Engineer: The target is the DNA-binding transcriptional regulator PhoP from Enterobacterales.

Target sequence: MRQSTANKLTAFEYTIIETLIRNAGKVVSKDTLMLQLYPDAELRESHTIDVLMGRLRKKLQVEHDKDVITTIRGQGYRFDAS

Starting minibinder: PSEEEKRERKEEYLRLEKSLKETQESIARLLAGLKSEKKKKVWRRLYGFFQDFKEDNREDYEEFVRENP

Modelled complex:
Amino acid sequence: MRQSTANKLTAFEYTIIETLIRNAGKVVSKDTLMLQLYPDAELRESHTIDVLMGRLRKKLQVEHDKDVITTIRGQGYRFDAS
Amino acid sequence: PSEEEKRERKEEYLRLEKSLKETQESIARLLAGLKSEKKKKVWRRLYGFFQDFKEDNREDYEEFVRENP
Repeated sequence: MRQSTANKLTAFEYTIIETLIRNAGKVVSKDTLMLQLYPDAELRESHTIDVLMGRLRKKLQVEHDKDVITTIRGQGYRFDAS
Repeated sequence: PSEEEKRERKEEYLRLEKSLKETQESIARLLAGLKSEKKKKVWRRLYGFFQDFKEDNREDYEEFVRENP
């Protein structure tokens, strides 16, 4: 039985998580994430990654950006596996 | 849809299923190495989201097959 739609990850959110998991412990740039979501570079919206990350943190119930997903200001994001 | 399009859809489904399974295995390995119960809860929730995605993907493919015998 499916849970409510609000608790479901979107395809873009899965792509972000998959990319971060493959690079766990390393900083993944916003540009790298954008390329995974939008292979056609003409659709770039750098603020889109920040919005998607906020939604993702809310769905994972992470109250602070340093619990599991750390924001590296000016560089990107890192999934902390330890 | 043509027979070629049906075949392509099946191959797409199988590739995505494999990718999702591999991601879940990575989550399980990371989960086994974690010390923090708080982080374990987040990773278990993440594991569940990927399981839900796999189930949705399978249901969508099964519906496609039923509608296009």

Analyst: All structures and binding effects discussed here are computed predictions, not measurements.

Engineer: What does S19→Y/D56→Y do, with a mutation in each binder helix?

Analyst: It ranks lower than the starting design, which stays. Binder S19 originally hydrogen-bonds to target E18, and binder D56 forms a salt bridge with target K8. Bulky, uncharged tyrosines may suit these polar pairings poorly, but the variant has no reliable modelled placement, and neither mutation can be blamed alone.

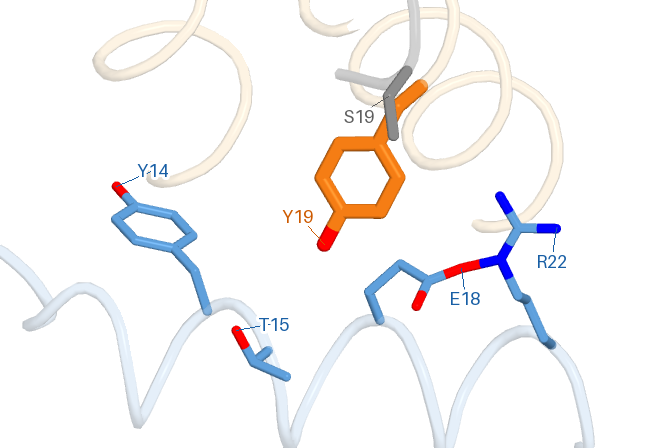
Binder S19→Y, with the old side chain gray, the new one orange, and target Y14, T15, E18 and R22 blue. The close-ups each come from a single predicted structure, whose polar contacts are dashed; the text goes by what most predictions agree on, which may be fewer bonds.

Engineer: And K38→R/R45→G, both in the second helix?

Analyst: Predicted affinity is about the same, so the start is kept. Binder R38 preserves the salt bridge to target D67 and adds D65, while binder K39 pairs with target D80. Glycine gives up the arginine's packing and hydrogen bonds with target L60 and Q61. The gains and losses may cancel.

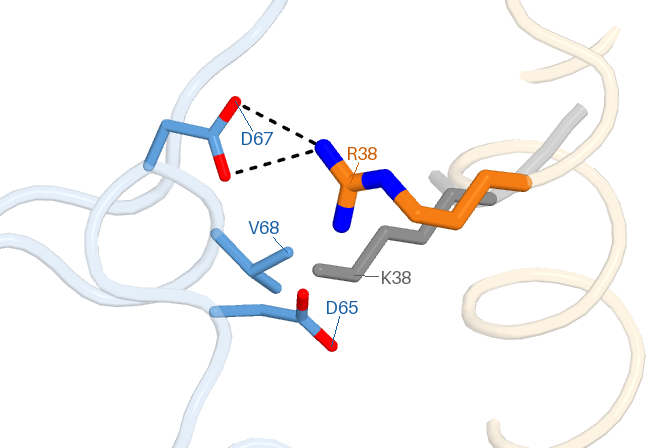
Binder K38→R beside target D65, D67 and V68.

Engineer: What about R45→A/F50→E in that same helix?

Analyst: This pair is expected to reduce affinity and is dropped. It removes the side chain at binder R45 that meets target L60 and Q61, and the ring at binder F50 that lies against target Y14 and I17. A charge in that hydrophobic patch could be costly, though the variant's placement is uncertain and the two effects cannot be separated.

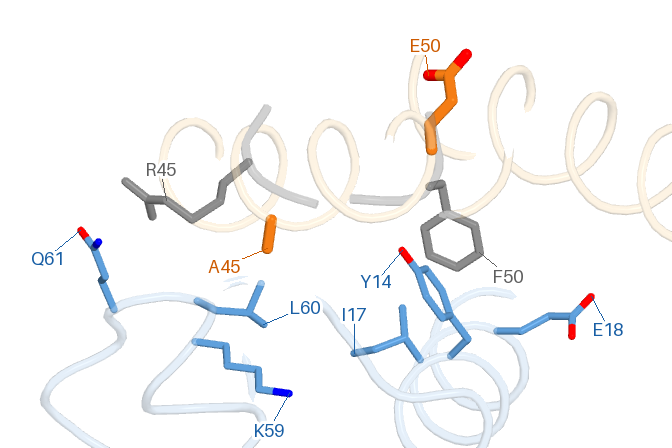
Binder R45→A/F50→E laid onto the earlier design's pose, near target Y14, I17, L60 and Q61.

Engineer: How does L20→I/F49→L fare, changing both helices?

Analyst: Predicted affinity rises sharply, making this the best design so far. Binder L20 has no steady contact, whereas I20 rests against target Y14 and hydrogen-bonds to it through the backbone. Binder F49 contacts target N7, L9, Y14 and L60; the smaller L49 meets L9 and K59.

Binder T23 also gains packing against target E18 and I21, and binder F53 against target A11, although binder S19 loses its bond to target E18. The helices may settle better onto the surface, but the credit belongs to the pair.

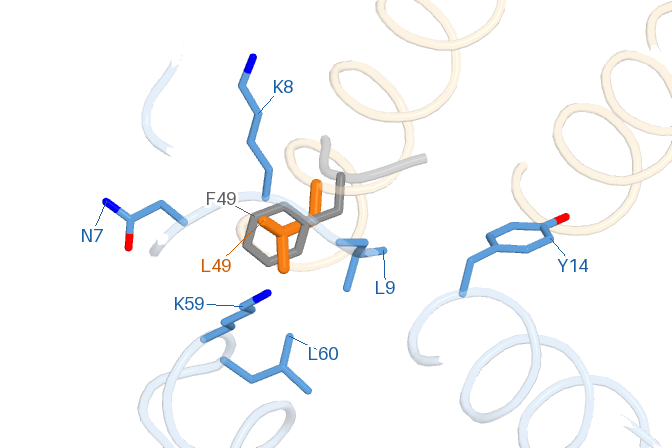
Binder F49→L among target N7, L9, Y14, K59 and L60.

Engineer: With that pair carried forward, what does R45→A do alone?

Analyst: It is expected to be a weaker binder, so arginine stays. Binder R45 lies along target L60 and Q61, while alanine makes no lasting contact, and binder L49 also loses target K59. New contacts from binder S19 to target E18 and binder V42 to target H64 apparently do not compensate. The long side chain seems useful for packing here, although its loss is tolerated alongside K38→R in the starting design.

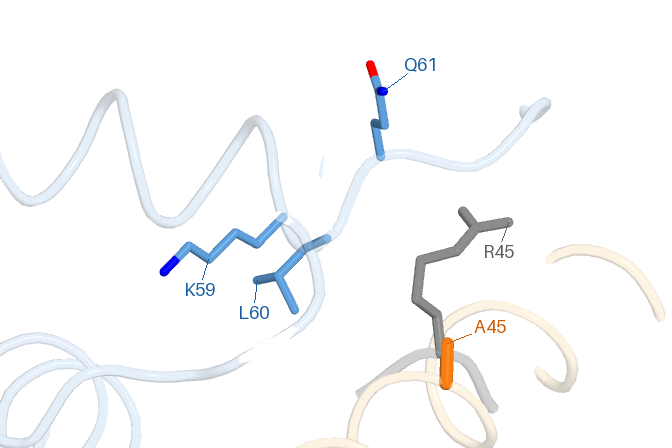
Binder R45→A next to target K59, L60 and Q61.

Engineer: What happens with F50→L in the second helix?

Analyst: The variant ranks higher and becomes the best design so far. Leucine keeps the ring's contacts with target L9 and Y14 but gives up I17. Binder S19 and T23 gain hydrogen bonds to target Y14, and binder W43 reaches target I21, while packing is lost between binder T23 and target E18, and binder K39 and target S82. A smaller side chain that remains hydrophobic, unlike the earlier glutamate, may let the first helix close around target Y14.

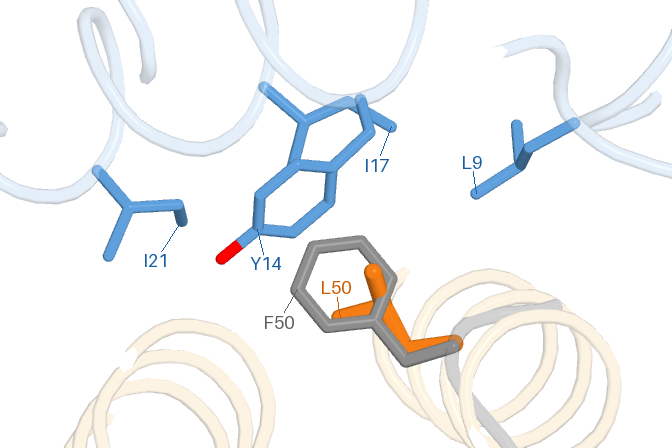
Binder F50→L with target L9, Y14, I17 and I21.

Engineer: Keeping binder L50, what about V42→Y, earlier in that helix?

Analyst: Predicted affinity hardly moves, and valine is retained. Binder V42 sits against target V62 and V68; tyrosine keeps both and extends to D67. There seems to be room for a ring, but little reward for it.

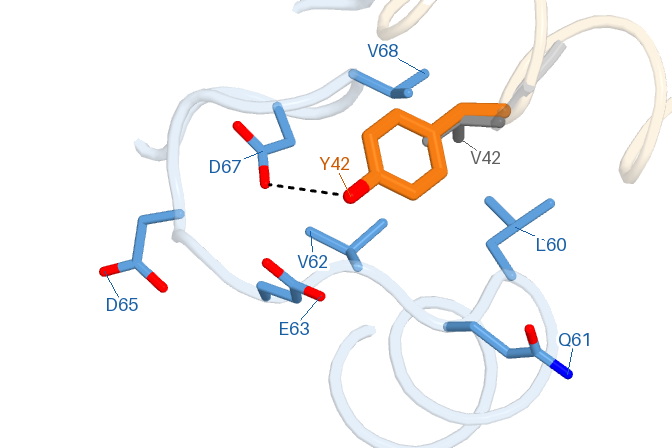
Binder V42→Y near target V62, D67 and V68.

Engineer: And T23→R in the first helix?

Analyst: It ranks about level, so threonine stays. Binder T23 hydrogen-bonds to target Y14 and touches I21. Arginine lies across target Y14, E18 and I21 and forms a salt bridge with E18. That may only repay the lost hydrogen bond and the cost of ordering a flexible side chain.

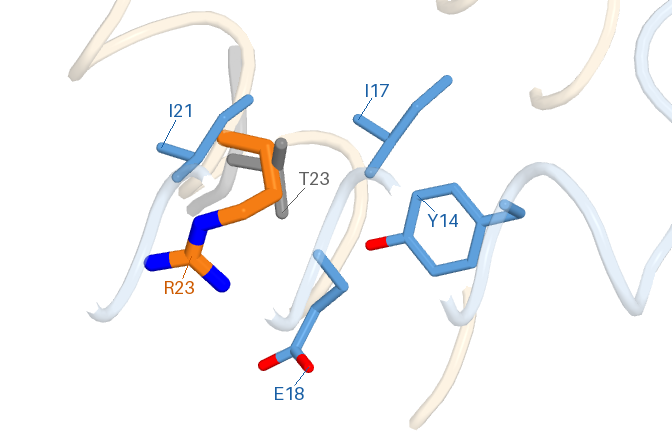
Binder T23→R facing target Y14, I17, E18 and I21.

Engineer: What does L16→A do, further back along that helix?

Analyst: Expected affinity is essentially unchanged, and the mutation is not kept. Binder L16 touches target Y14, which alanine no longer reaches, while binder K39 regains packing with target S82. This leucine appears to be a dispensable part of the tyrosine's surroundings.

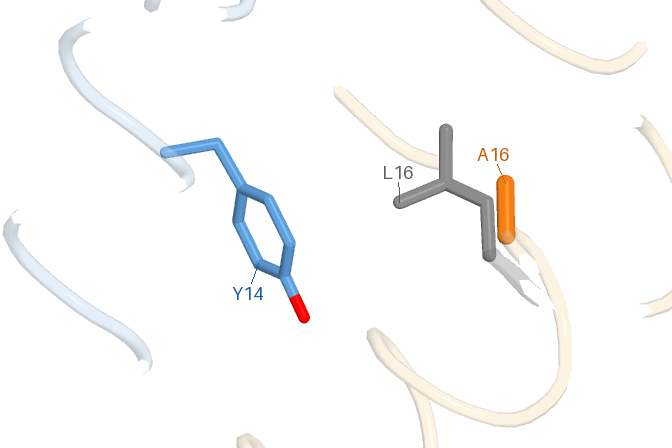
Binder L16→A beside target Y14.

Engineer: How about I20→V, one helical turn along?

Analyst: The ranking holds steady, and isoleucine remains. Valine preserves both the packing and the backbone hydrogen bond with target Y14, and binder K38 gains a salt bridge to target D67. Both side chains branch near the backbone, and isoleucine's extra carbon seems unnecessary.

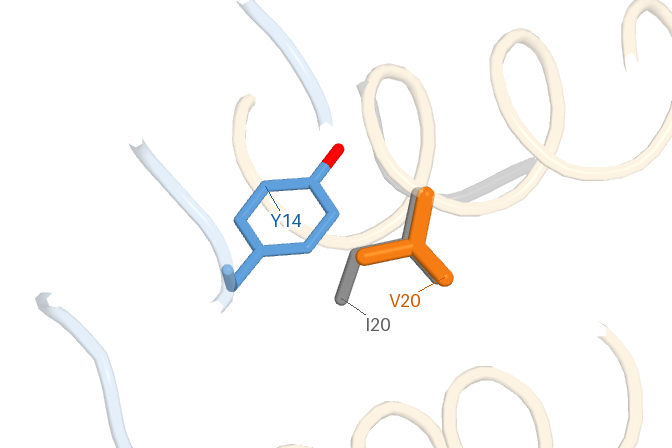
Binder I20→V alongside target Y14.

Engineer: What about L34→I/E59→R, in the connecting loop and second helix?

Analyst: Predicted affinity stays similar, so neither is carried forward. Binder L34 rests on target S82, whereas isoleucine only grazes target A81. Binder position 59 has no steady target contact with either charge, which may explain why the reversal is tolerated.

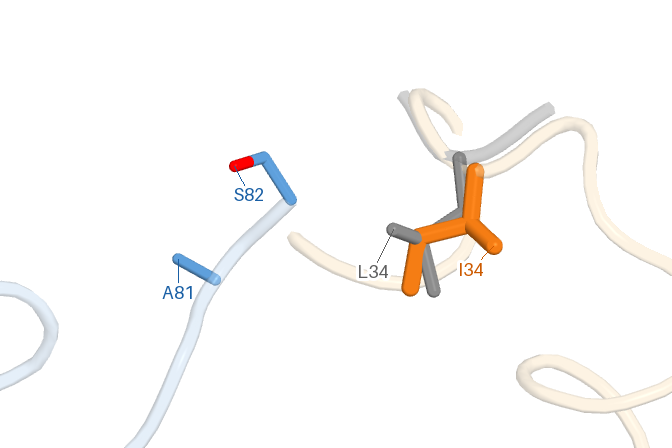
Binder L34→I near target A81 and S82.

Engineer: And W43→F in the second helix?

Analyst: This is expected to enhance affinity, and the variant becomes the best design so far. Tryptophan contacts target I21, V68 and F79; phenylalanine keeps V68 and F79 and trades I21 for A81. Binder I27 now meets target F79, binder L34 meets target A81, and binder K38 pairs with target D67, though binder L50 loses target L9. The smaller ring plausibly lets its neighbours approach this hydrophobic patch.

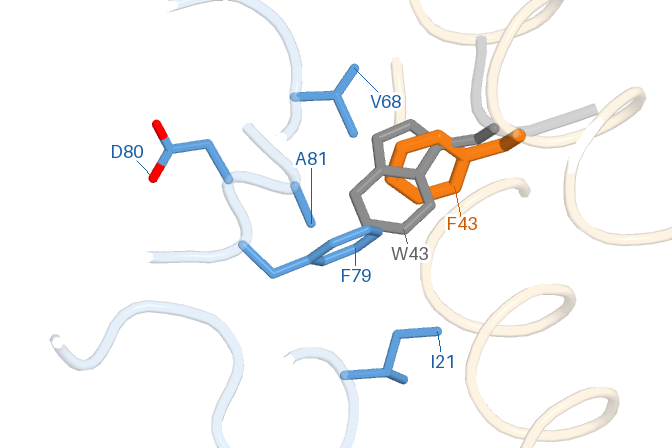
Binder W43→F among target I21, V68, F79 and A81.

Engineer: With binder F43 in place, what does I20→V/D56→P do across the two helices?

Analyst: Predicted affinity falls, and the pair is set aside. Binder V20 retains the contacts with target Y14, but P56 merely brushes target K8, where aspartate forms a salt bridge. Binder F53 loses target T10, while binder L49 gains target L60. Since I20→V alone is neutral in the preceding design, proline is the likelier cause: it removes the charge and can distort a helix.

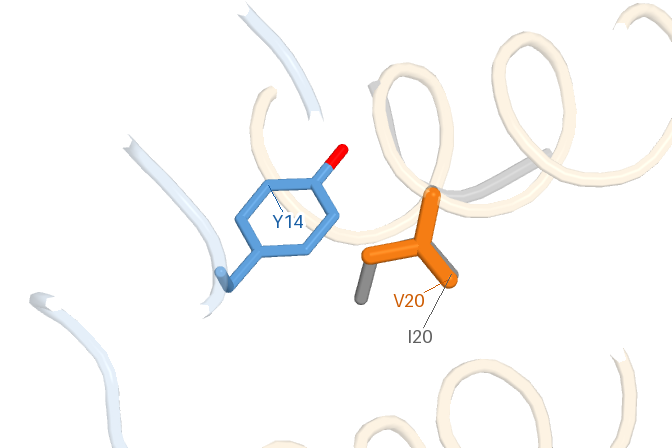
Binder I20→V shown with target Y14.

Engineer: How does L34→H fare in the loop?

Analyst: It ranks alongside the best design so far, which is retained. Leucine lies against target A81 and S82; histidine keeps S82 and hydrogen-bonds to the backbone of A81. Contact with target F79 passes from binder I27 to binder L30. This edge appears to accept polar and nonpolar contacts alike.

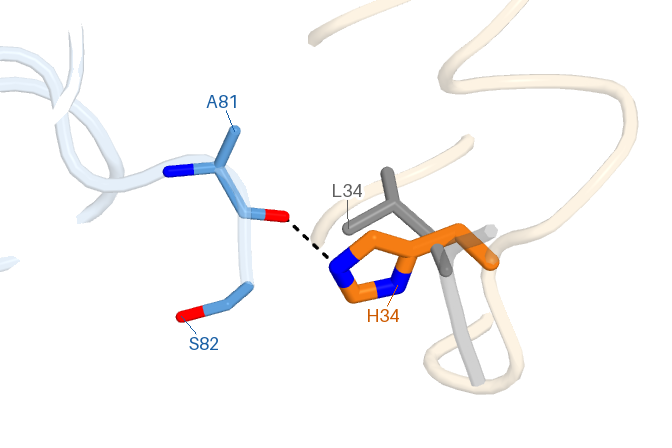
Binder L34→H beside target A81 and S82.

Engineer: What about F53→Y in the second helix?

Analyst: It is expected to bind about as strongly, and phenylalanine stays. Binder F53 spans target L9, T10, A11 and Y14, and tyrosine keeps all but T10. The shared ring probably does the work, with no evident benefit from the hydroxyl.

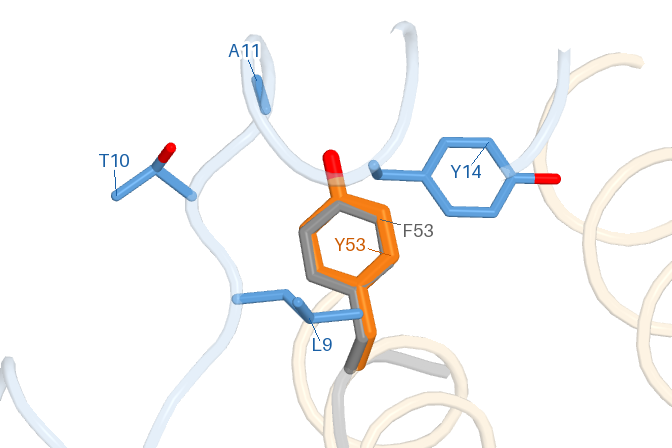
Binder F53→Y with target L9, T10, A11 and Y14.

Engineer: And L30→G, late in the first helix?

Analyst: There is little change in predicted affinity, and leucine is kept. Binder L30 sits against target A81, which glycine scarcely reaches. Binder L34, K39 and F53 also lose packing with target A81, S82 and T10, respectively. The contacts do not explain why this costs so little.

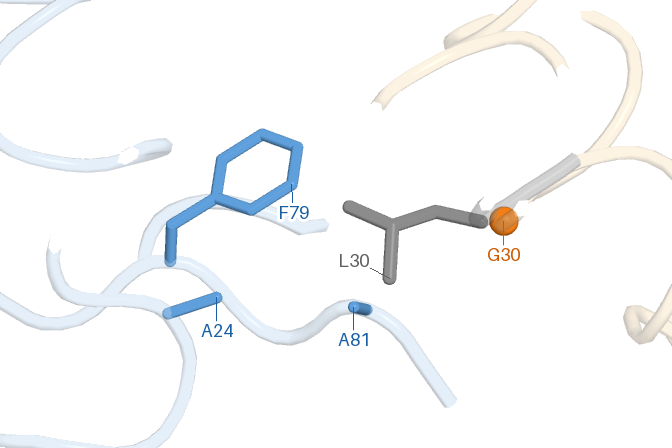
Binder L30→G near target A24, F79 and A81.

Engineer: What does L16→Q do in the same helix?

Analyst: It ranks about the same and is not adopted. Glutamine lies against target Y14 as leucine does, while binder F53 loses target T10. Together with the alanine variant, this suggests that binder position 16 does not need a large hydrophobic side chain.

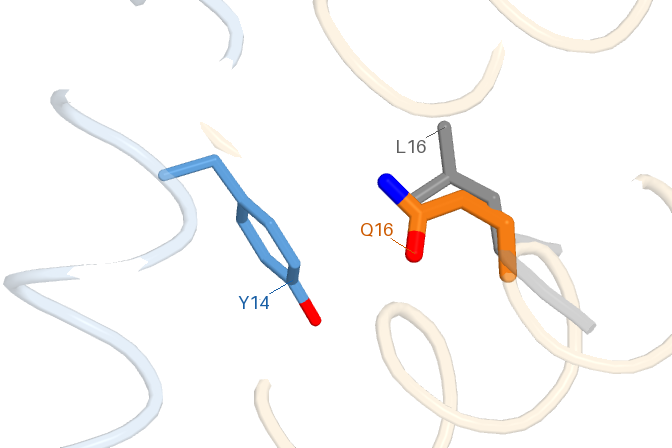
Binder L16→Q next to target Y14.

Engineer: Which design is best overall?

Analyst: The one carrying L20→I/W43→F/F49→L/F50→L. It ranks far higher than the start, and its interface is predicted with confidence.

Final sequence: PSEEEKRERKEEYLRLEKSIKETQESIARLLAGLKSEKKKKVFRRLYGLLQDFKEDNREDYEEFVRENP

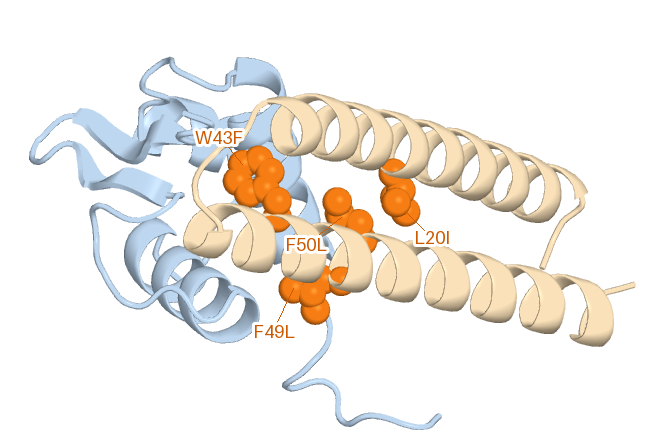
The final complex, with the target pale blue, the binder pale orange, and side chains that differ from the start as orange spheres.

Engineer: What does this target want from a binder?

Analyst: The predictions favor a hydrophobic face of moderately sized side chains. Around target Y14, that means isoleucine or valine at binder position 20, leucine at 50, and phenylalanine or tyrosine at 53, with hydrogen bonds from binder S19 and T23. Binder L49 covers target L9 and K59, though its benefit is seen only together with I20. Against target V68, F79 and A81, binder position 43 prefers phenylalanine to tryptophan. Binder I27 and L46 also contact target F79, but no variant tests them.

At the edges, the predictions favor a long side chain such as binder R45 along target L60 and Q61, and an acidic one such as binder D56 opposite target K8. Binder positions 16, 23, 30, 34 and 42 tolerate the substitutions tried, and extra contacts there do not by themselves raise predicted affinity.

They argue against trimming binder R45 to alanine. Less certainly, because the evidence comes from paired mutations, they also disfavor glutamate at binder position 50, tyrosine at 19, and proline or tyrosine at 56.